The target is a bacterial plasmid stabilization protein.

Target sequence: MKVIFTPLAERQIGDLHRYITEASGFETGADRYIVRIVEYCLGLELFPERGRLRDDLLPGLRTIGFERRVTIAYLVMNDTLLIEGIYYGGQDIDGAYSD

Starting minibinder sequence: NVDFDSLSLESILKALKKLEKKSKKNKIFQKKVKIVIKEAKKNGVKSLEEFEKVLNKVAKKEGFSEDNQEHFVIMLKHFLKE

This is the structural model for those sequences.
């Protein structure tokens, strides 16, 4: 199975990196946190159905939490696990799919 | 294997109607899918690029976010591959 990040997920990772760097003043710490998120996303292919099904957002969408502050939204499509979005700090994921 | 540069209107409408049917649990999104189907049919779209242009025009008129437009493209690609 192949893990792919959407352009949206890539932008959200960049935004999160910028946010943590500015909030902490510590770019290396932000780098390490982003690496951990990406590694977690890659690991989802081992057990792709572990996330909660959220058909109310998009058909087949699943969400799973990472370290209580990050929600990862992803789709399982045959031989591809697609990271659809990454949401931080209680961002309104419901609003992200309803506007 | 799907060639996104050379599609048919029929294949695009079939994928969008499947998306509409599977979106019953999100009525706001489902309503947007219905609008997009109408405009894709009106414009005779035959590629992903043409679909994205129509989607962008509809989004500006109806107030869809850029994130929501990306969700549409992702879902269209998914159902085109089925």
């Amino acid at each position: 199975m192949k893990v792919i990040f959407t352009p949206l997920a890539e932008r959200q990772i960049g935004d999160l990196h910028r946010y943590i760097t500015e909030a902490s003043g510590f770019e290396t710490g932000a780098d390490r946190y982003i690496v951990r998120i990406v590694e977690y996303c890659l690991g989802l292919e081992l057990f792709p159905e572990r996330g909660r099904l959220r058909d109310d957002l998009l058909p087949g969408l699943r969400t799973i939490g990472f370290e209580r502050r990050v929600t990862i939204a992803y789709l399982v499509m045959n031989d591809t696990l697609l990271i659809e979005g990454i949401y931080y700090g209680g961002q309104d994921i419901d609003g992200a799919y309803s506007d | 294997n799907v060639d996104f540069d050379s599609l048919s209107l029929e294949s695009i409408l079939k994928a969008l109607k499947k998306l509409e049917k599977k979106s019953k649990k999100n009525k706001i999104f489902q309503k947007k899918v219905k609008i997009v189907i109408k405009e894709a049919k009106k414009n005779g779209v035959k590629s992903l690029e043409e679909f994205e242009k129509v989607l962008n025009k509809v989004a500006k008129k109806e107030g869809f976010s850029e994130d929501n437009q990306e969700h549409f493209v992702i879902m269209l690609k998914h159902f085109l591959k089925e």

All structures and binding effects here were computed, not measured.

The first round made two swaps, I28A+E70R, in the starting binder. Its I28 lay against target S98, while E70 formed a salt bridge with target R11 and a hydrogen bond to the backbone of target L8. The variant was predicted to lose much of its affinity. No reliable complex emerged, and neither swap could be blamed alone. The start remained the template, meaning the best design so far.

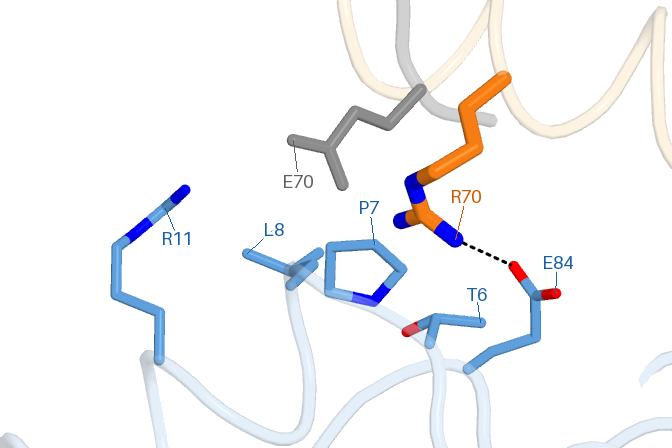
E70R beside target L8 and R11, with the old side chain gray, the new one orange and target residues blue. Each close-up shows one of several predicted models, with close polar atoms joined by dashes; the text follows the consensus of the predictions, so the two can differ.

Next, K25R+M75F changed a loop lysine resting on target D55 and D56 and a helix 4 methionine touching target L58. As a result, computed affinity decreased. The binder's placement became uncertain; since arginine preserves the charge, the rigid phenylalanine was one possible cause.

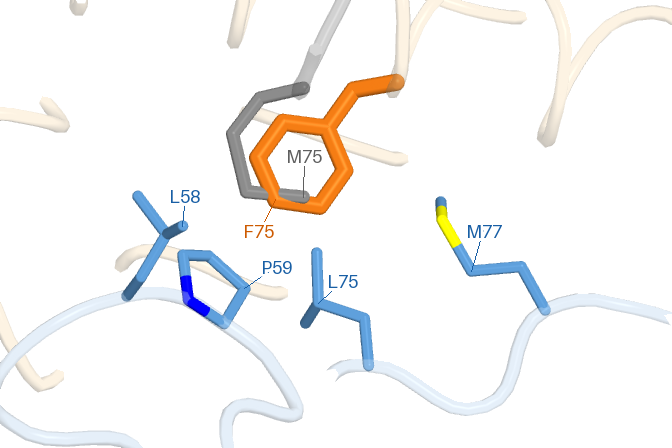
M75F near target L58, P59, L75 and M77.

D67K+E70R reversed two helix 4 charges, both of which had touched target L8 and paired with target R11. With these swaps the modelled complex was more stable, and the variant became the template. The binder shifted: K67 met target L58 and Y97, R70 had no lasting partner, and K22 paired with target D55. Binder H71 left target E84 to hydrogen-bond with the backbone of target P59, a residue that binder F29 now touched too. The gain probably came from this new seating as a whole.

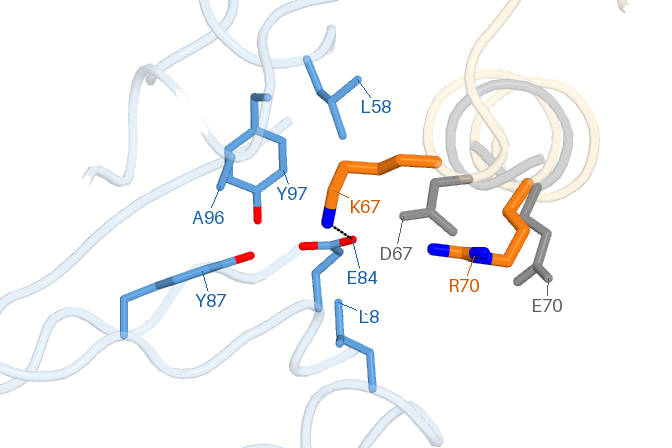
D67K+E70R near target L8, L58 and Y97, with the old binder laid onto the new pose.

F29Y+H71W enlarged two rings that contacted target P59, with H71 also reaching target L58 and L75. Binding was predicted to be severely compromised. No dependable pose was found, perhaps because the larger rings crowded the proline.

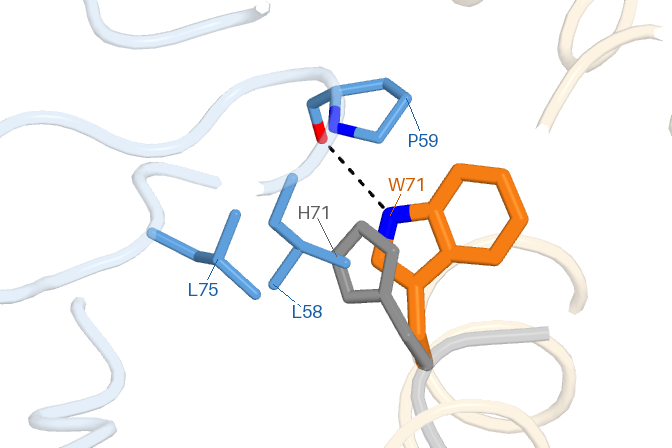
H71W beside target L58, P59 and L75.

In S23L+K67V+H71V, the serine had grazed target P59, the lysine had lain on target L58 and Y97, and the histidine had bonded to the target backbone. The prediction was a large regression from the template, with no clear binding arrangement. Valine's side chain cannot make that hydrogen bond, though any of the three swaps could have contributed.

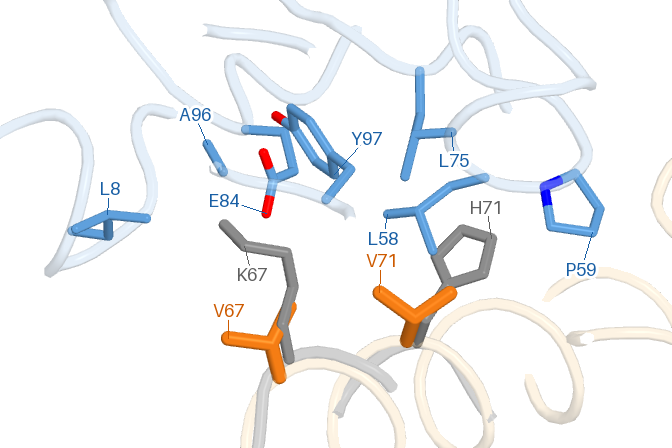
K67V+H71V overlaid on the earlier pose, near target L58, P59 and Y97.

K22N+K32F replaced lysines that formed salt bridges with target D55 and D99, respectively. The computed effect on binding was strongly unfavorable. The binder could not be placed with confidence, plausibly because it had lost two positive charges facing an acidic surface.

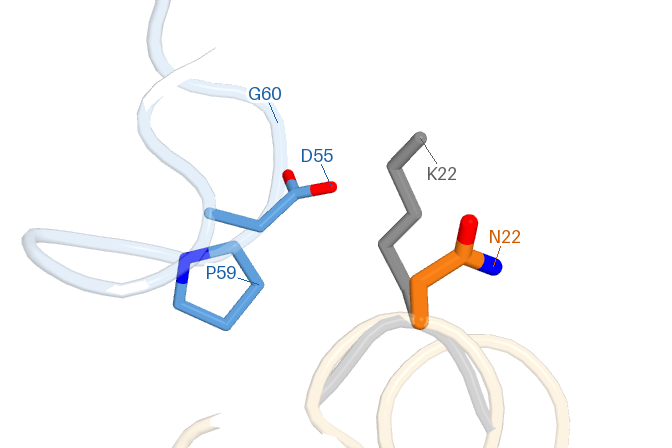
K22N overlaid on the earlier pose, near target D55, P59 and G60.

S11E+E50D altered residues in helices 1 and 3 that had no persistent target contact. This variant was expected to keep the template's affinity. The new side chains also stayed clear of the target, which probably explained the result, and neither was carried forward.

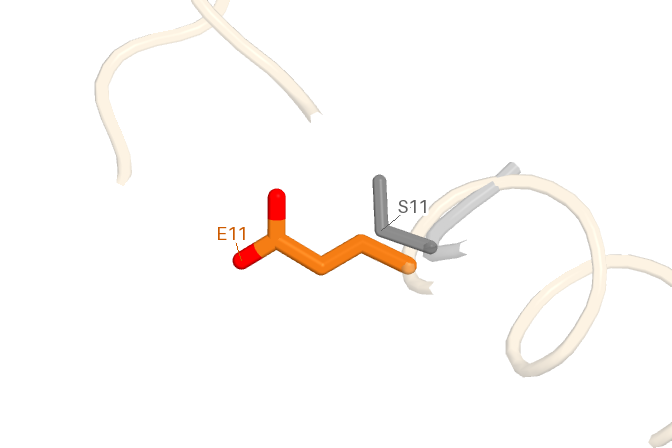
S11E, with no target residue close enough to draw.

K22R+K25R+N26D changed two lysines beside target D55 and an asparagine hydrogen-bonded to the backbone of target D56 and L57. Predicted affinity fell sharply, and no trustworthy pose remained. Aspartate lacks asparagine's side-chain hydrogen-bond donor and may have been repelled by this acidic loop, although its effect was not isolated.

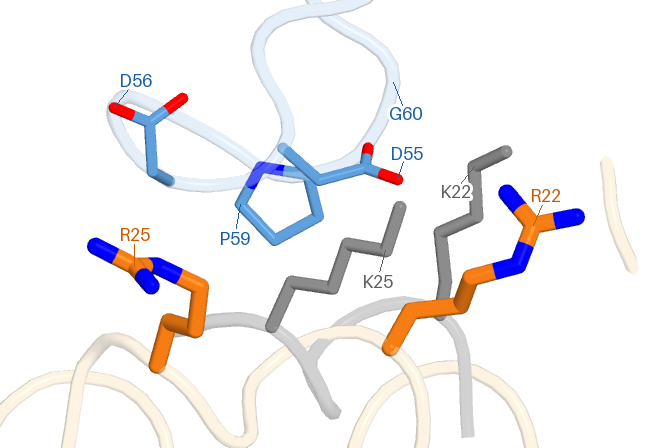
K22R+K25R beside target D55, D56 and P59.

K32Q+H71I replaced the binder's partners for target D99 and for the backbone of target P59. The complex was modelled as far less stable. Its geometry was unresolved, but losing a salt bridge and a hydrogen bond together was a reasonable explanation.

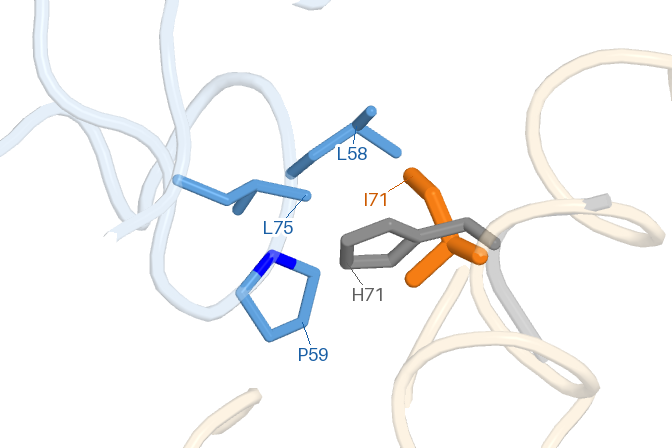
H71I overlaid on the earlier pose, near target L58, P59 and L75.

L19H+K22R changed two helix 1 residues lying against target P59, with K22 also paired to target D55. Binding was expected to suffer. R22 kept the salt bridge but left the proline, and H19 only brushed it. The lost packing apparently outweighed a new hydrogen bond from binder N26 to the backbone of target D55.

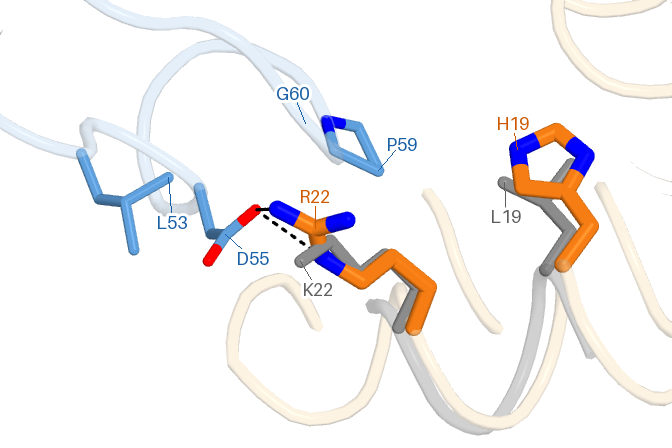
L19H+K22R near target L53, D55 and P59.

In K25N+I28V+E82Q, the lysine had rested on target D55, the isoleucine had no regular partner, and the terminal glutamate had skimmed target N78. The prediction was an improvement in binding, and all three swaps joined the template. Q82 hydrogen-bonded to target N78, while N25 made only slight contact and V28 none that lasted. Binder S23 settled against target P59 and binder N26 bonded to the backbone of target D55, although K22 lost its salt bridge and packing. The new hydrogen bonds may have helped, but no swap could be credited alone.

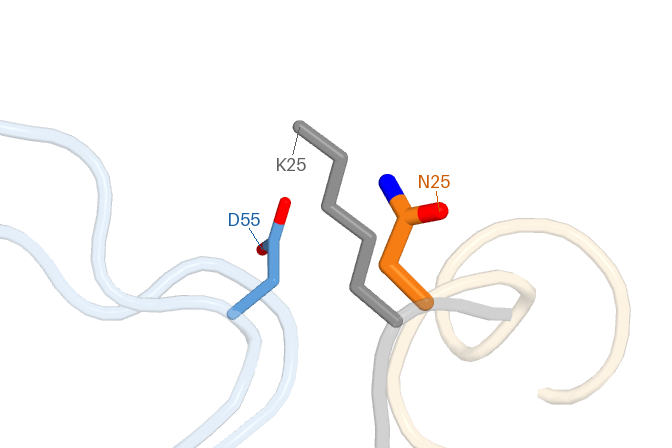
K25N beside target D55.

K67S+H71F removed a lysine that touched target L58 and Y97 and now hydrogen-bonded to target Y87, along with the histidine at target P59. The predicted effect on binding was highly unfavorable, leaving no convincing complex. Phenylalanine offers a ring without hydrogen-bonding nitrogens, so a ring alone may not have sufficed.

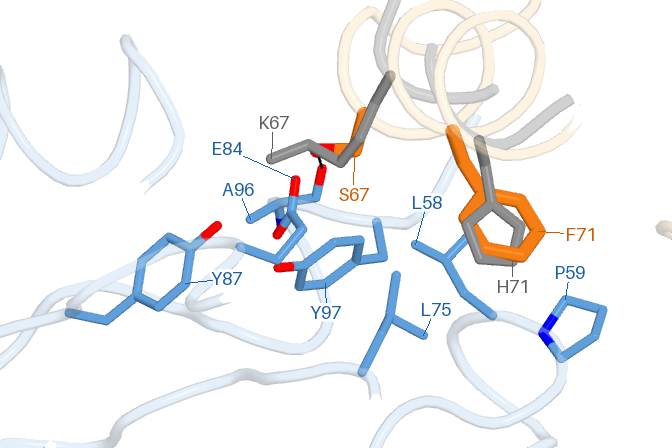
K67S+H71F near target L58, P59, Y87 and Y97.

S23M+N68F replaced a serine against target P59 and an asparagine lightly touching target L58 and D99. The variant was predicted to lose a great deal of affinity. Its contacts could not be assigned, but two bulky side chains may have prevented a close approach.

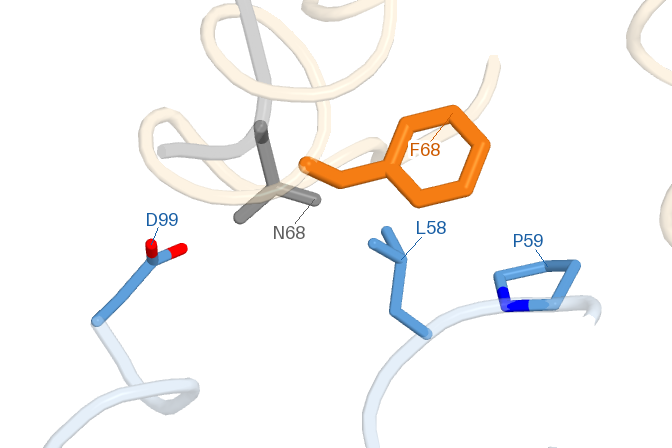
N68F near target L58, P59 and D99.

K67S+L76I shortened the lysine at target L58, Y87 and Y97 and changed a leucine with no sustained target contact. Computed affinity held roughly level, and the template stayed. S67 still touched target Y97, while I76 remained out of contact. Binder R70 paired with target E84 and the backbone of binder S65 bonded to target D99, possibly in compensation. This tolerance of K67S pointed to H71F as the main problem in K67S+H71F.

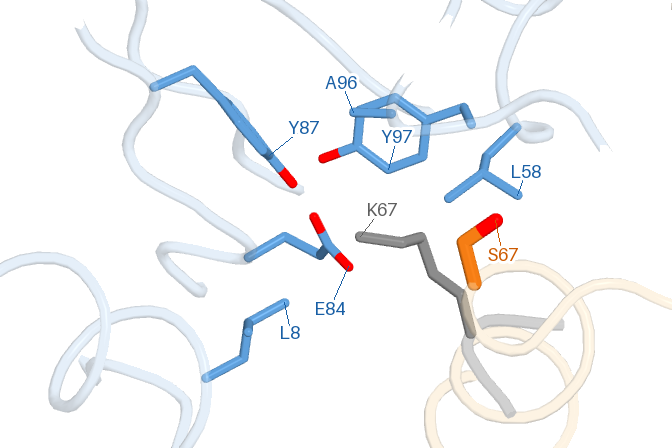
K67S near target L58, Y87 and Y97.

K22E+N26P changed a lysine that now only grazed target P59 and G60, and the asparagine bonded to the backbone of target D55 and D56. With both swaps, the modelled complex was much less stable and had no settled pose. Proline cannot donate hydrogen bonds, and glutamate probably sat poorly near the target's aspartates.

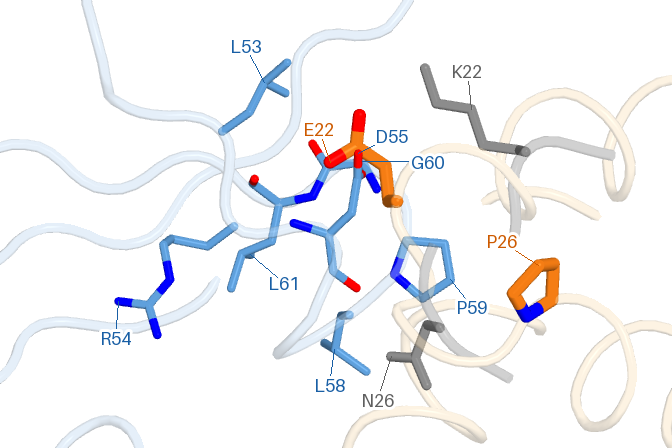
K22E+N26P overlaid on the earlier pose, near target D55, P59 and G60.

K22W+N26I+H71I put hydrophobic residues in place of that same lysine and the two side chains bonded to the backbone of the target's D55–P59 loop. Binding was predicted to be badly impaired. No credible arrangement appeared, suggesting that extra nonpolar surface could not replace those hydrogen bonds.

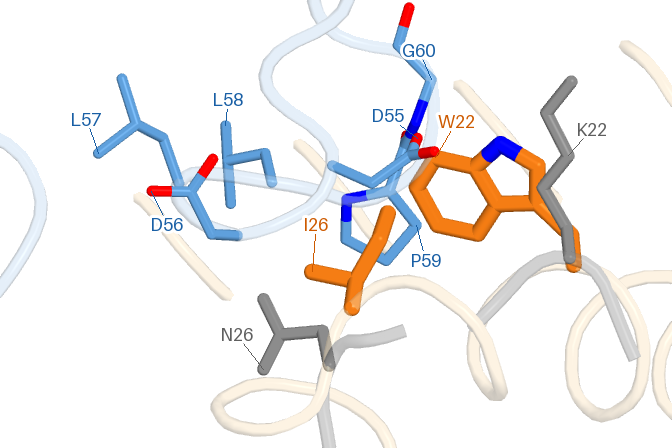
K22W+N26I overlaid on the earlier pose, near target D55, D56 and P59.

K22M+V28K replaced the lysine at the edge of target P59 and G60 and a valine with no stable contact. Predicted binding improved, and this variant became the template. M22 lay against target P59, and K28 just reached target D99. Flexible, nonpolar methionine plausibly suited the proline ring, while the new lysine may have added a weak electrostatic attraction.

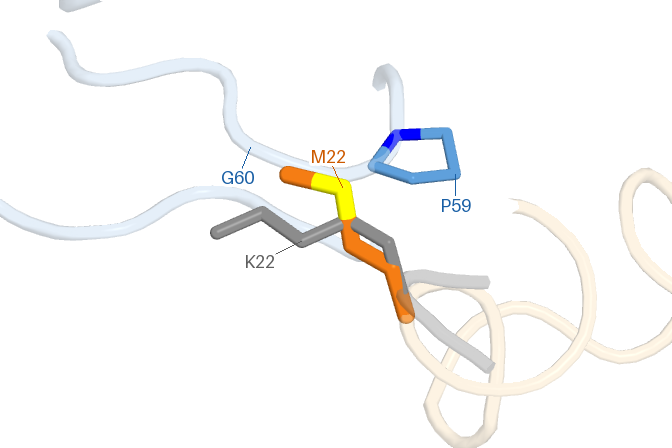
K22M beside target P59 and G60.

N26E+K67S+H78R changed the asparagine at target D55 and D56, the lysine now on target A96 and Y97, and a histidine against target M77 and N78. The computed effect on binding was very unfavorable, and the pose was undetermined. An acid facing the acidic loop was a likely cause, though H78R could have contributed.

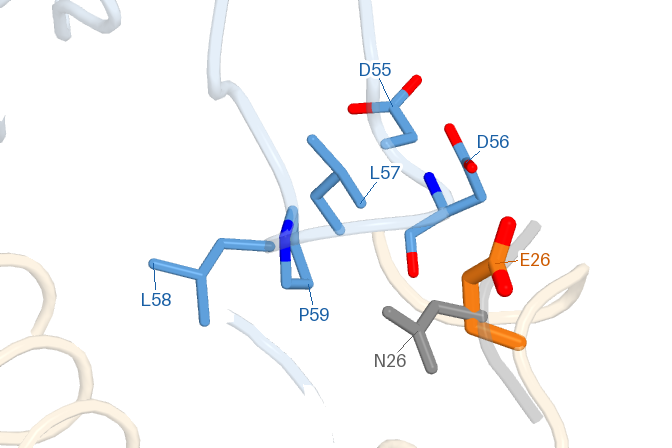
N26E overlaid on the earlier pose, near target D55, D56 and L57.

The best design overall carried K22M+K25N+I28K+D67K+E70R+E82Q relative to the start. It was predicted to bind far better, with a confidently modelled interface.

Final sequence: NVDFDSLSLESILKALKKLEKMSKNNKKFQKKVKIVIKEAKKNGVKSLEEFEKVLNKVAKKEGFSEKNQRHFVIMLKHFLKQ

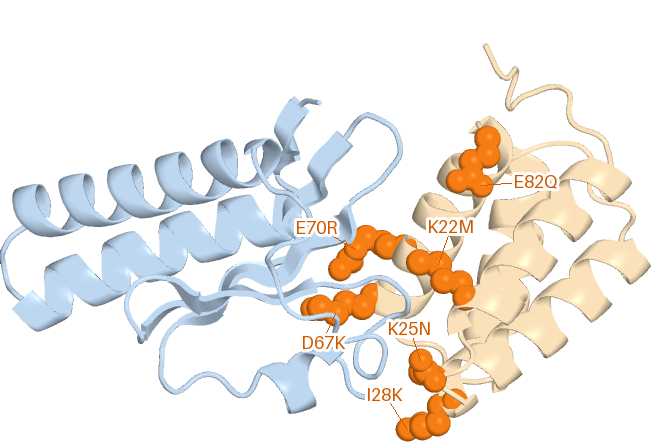
The final complex, with the target pale blue, the binder pale orange and side chains that differ from the start as orange spheres.

The predictions favored a binder that gripped the target's D55–P59 loop by both hydrogen bonds and packing. Binder N26 and H71 bonded to its backbone, with H71 also fitting against target L58 and L75. Around target P59, the preferred binder residues were nonpolar M22, small S23 and aromatic F29. Binder K32 supplied a positive charge and N68 a hydrogen bond to target D99. Along helix 4, I74 and H78 covered target M77, while K67 rested on target A96 and Y97, at a position that had also tolerated serine.

The predictions disfavored acidic or nonpolar replacements for binder N26, hydrophobic replacements for H71, bulk at positions 23 and 68, and loss of the charge at 32. Because those swaps always came with others, each warning remained an inference from combined changes.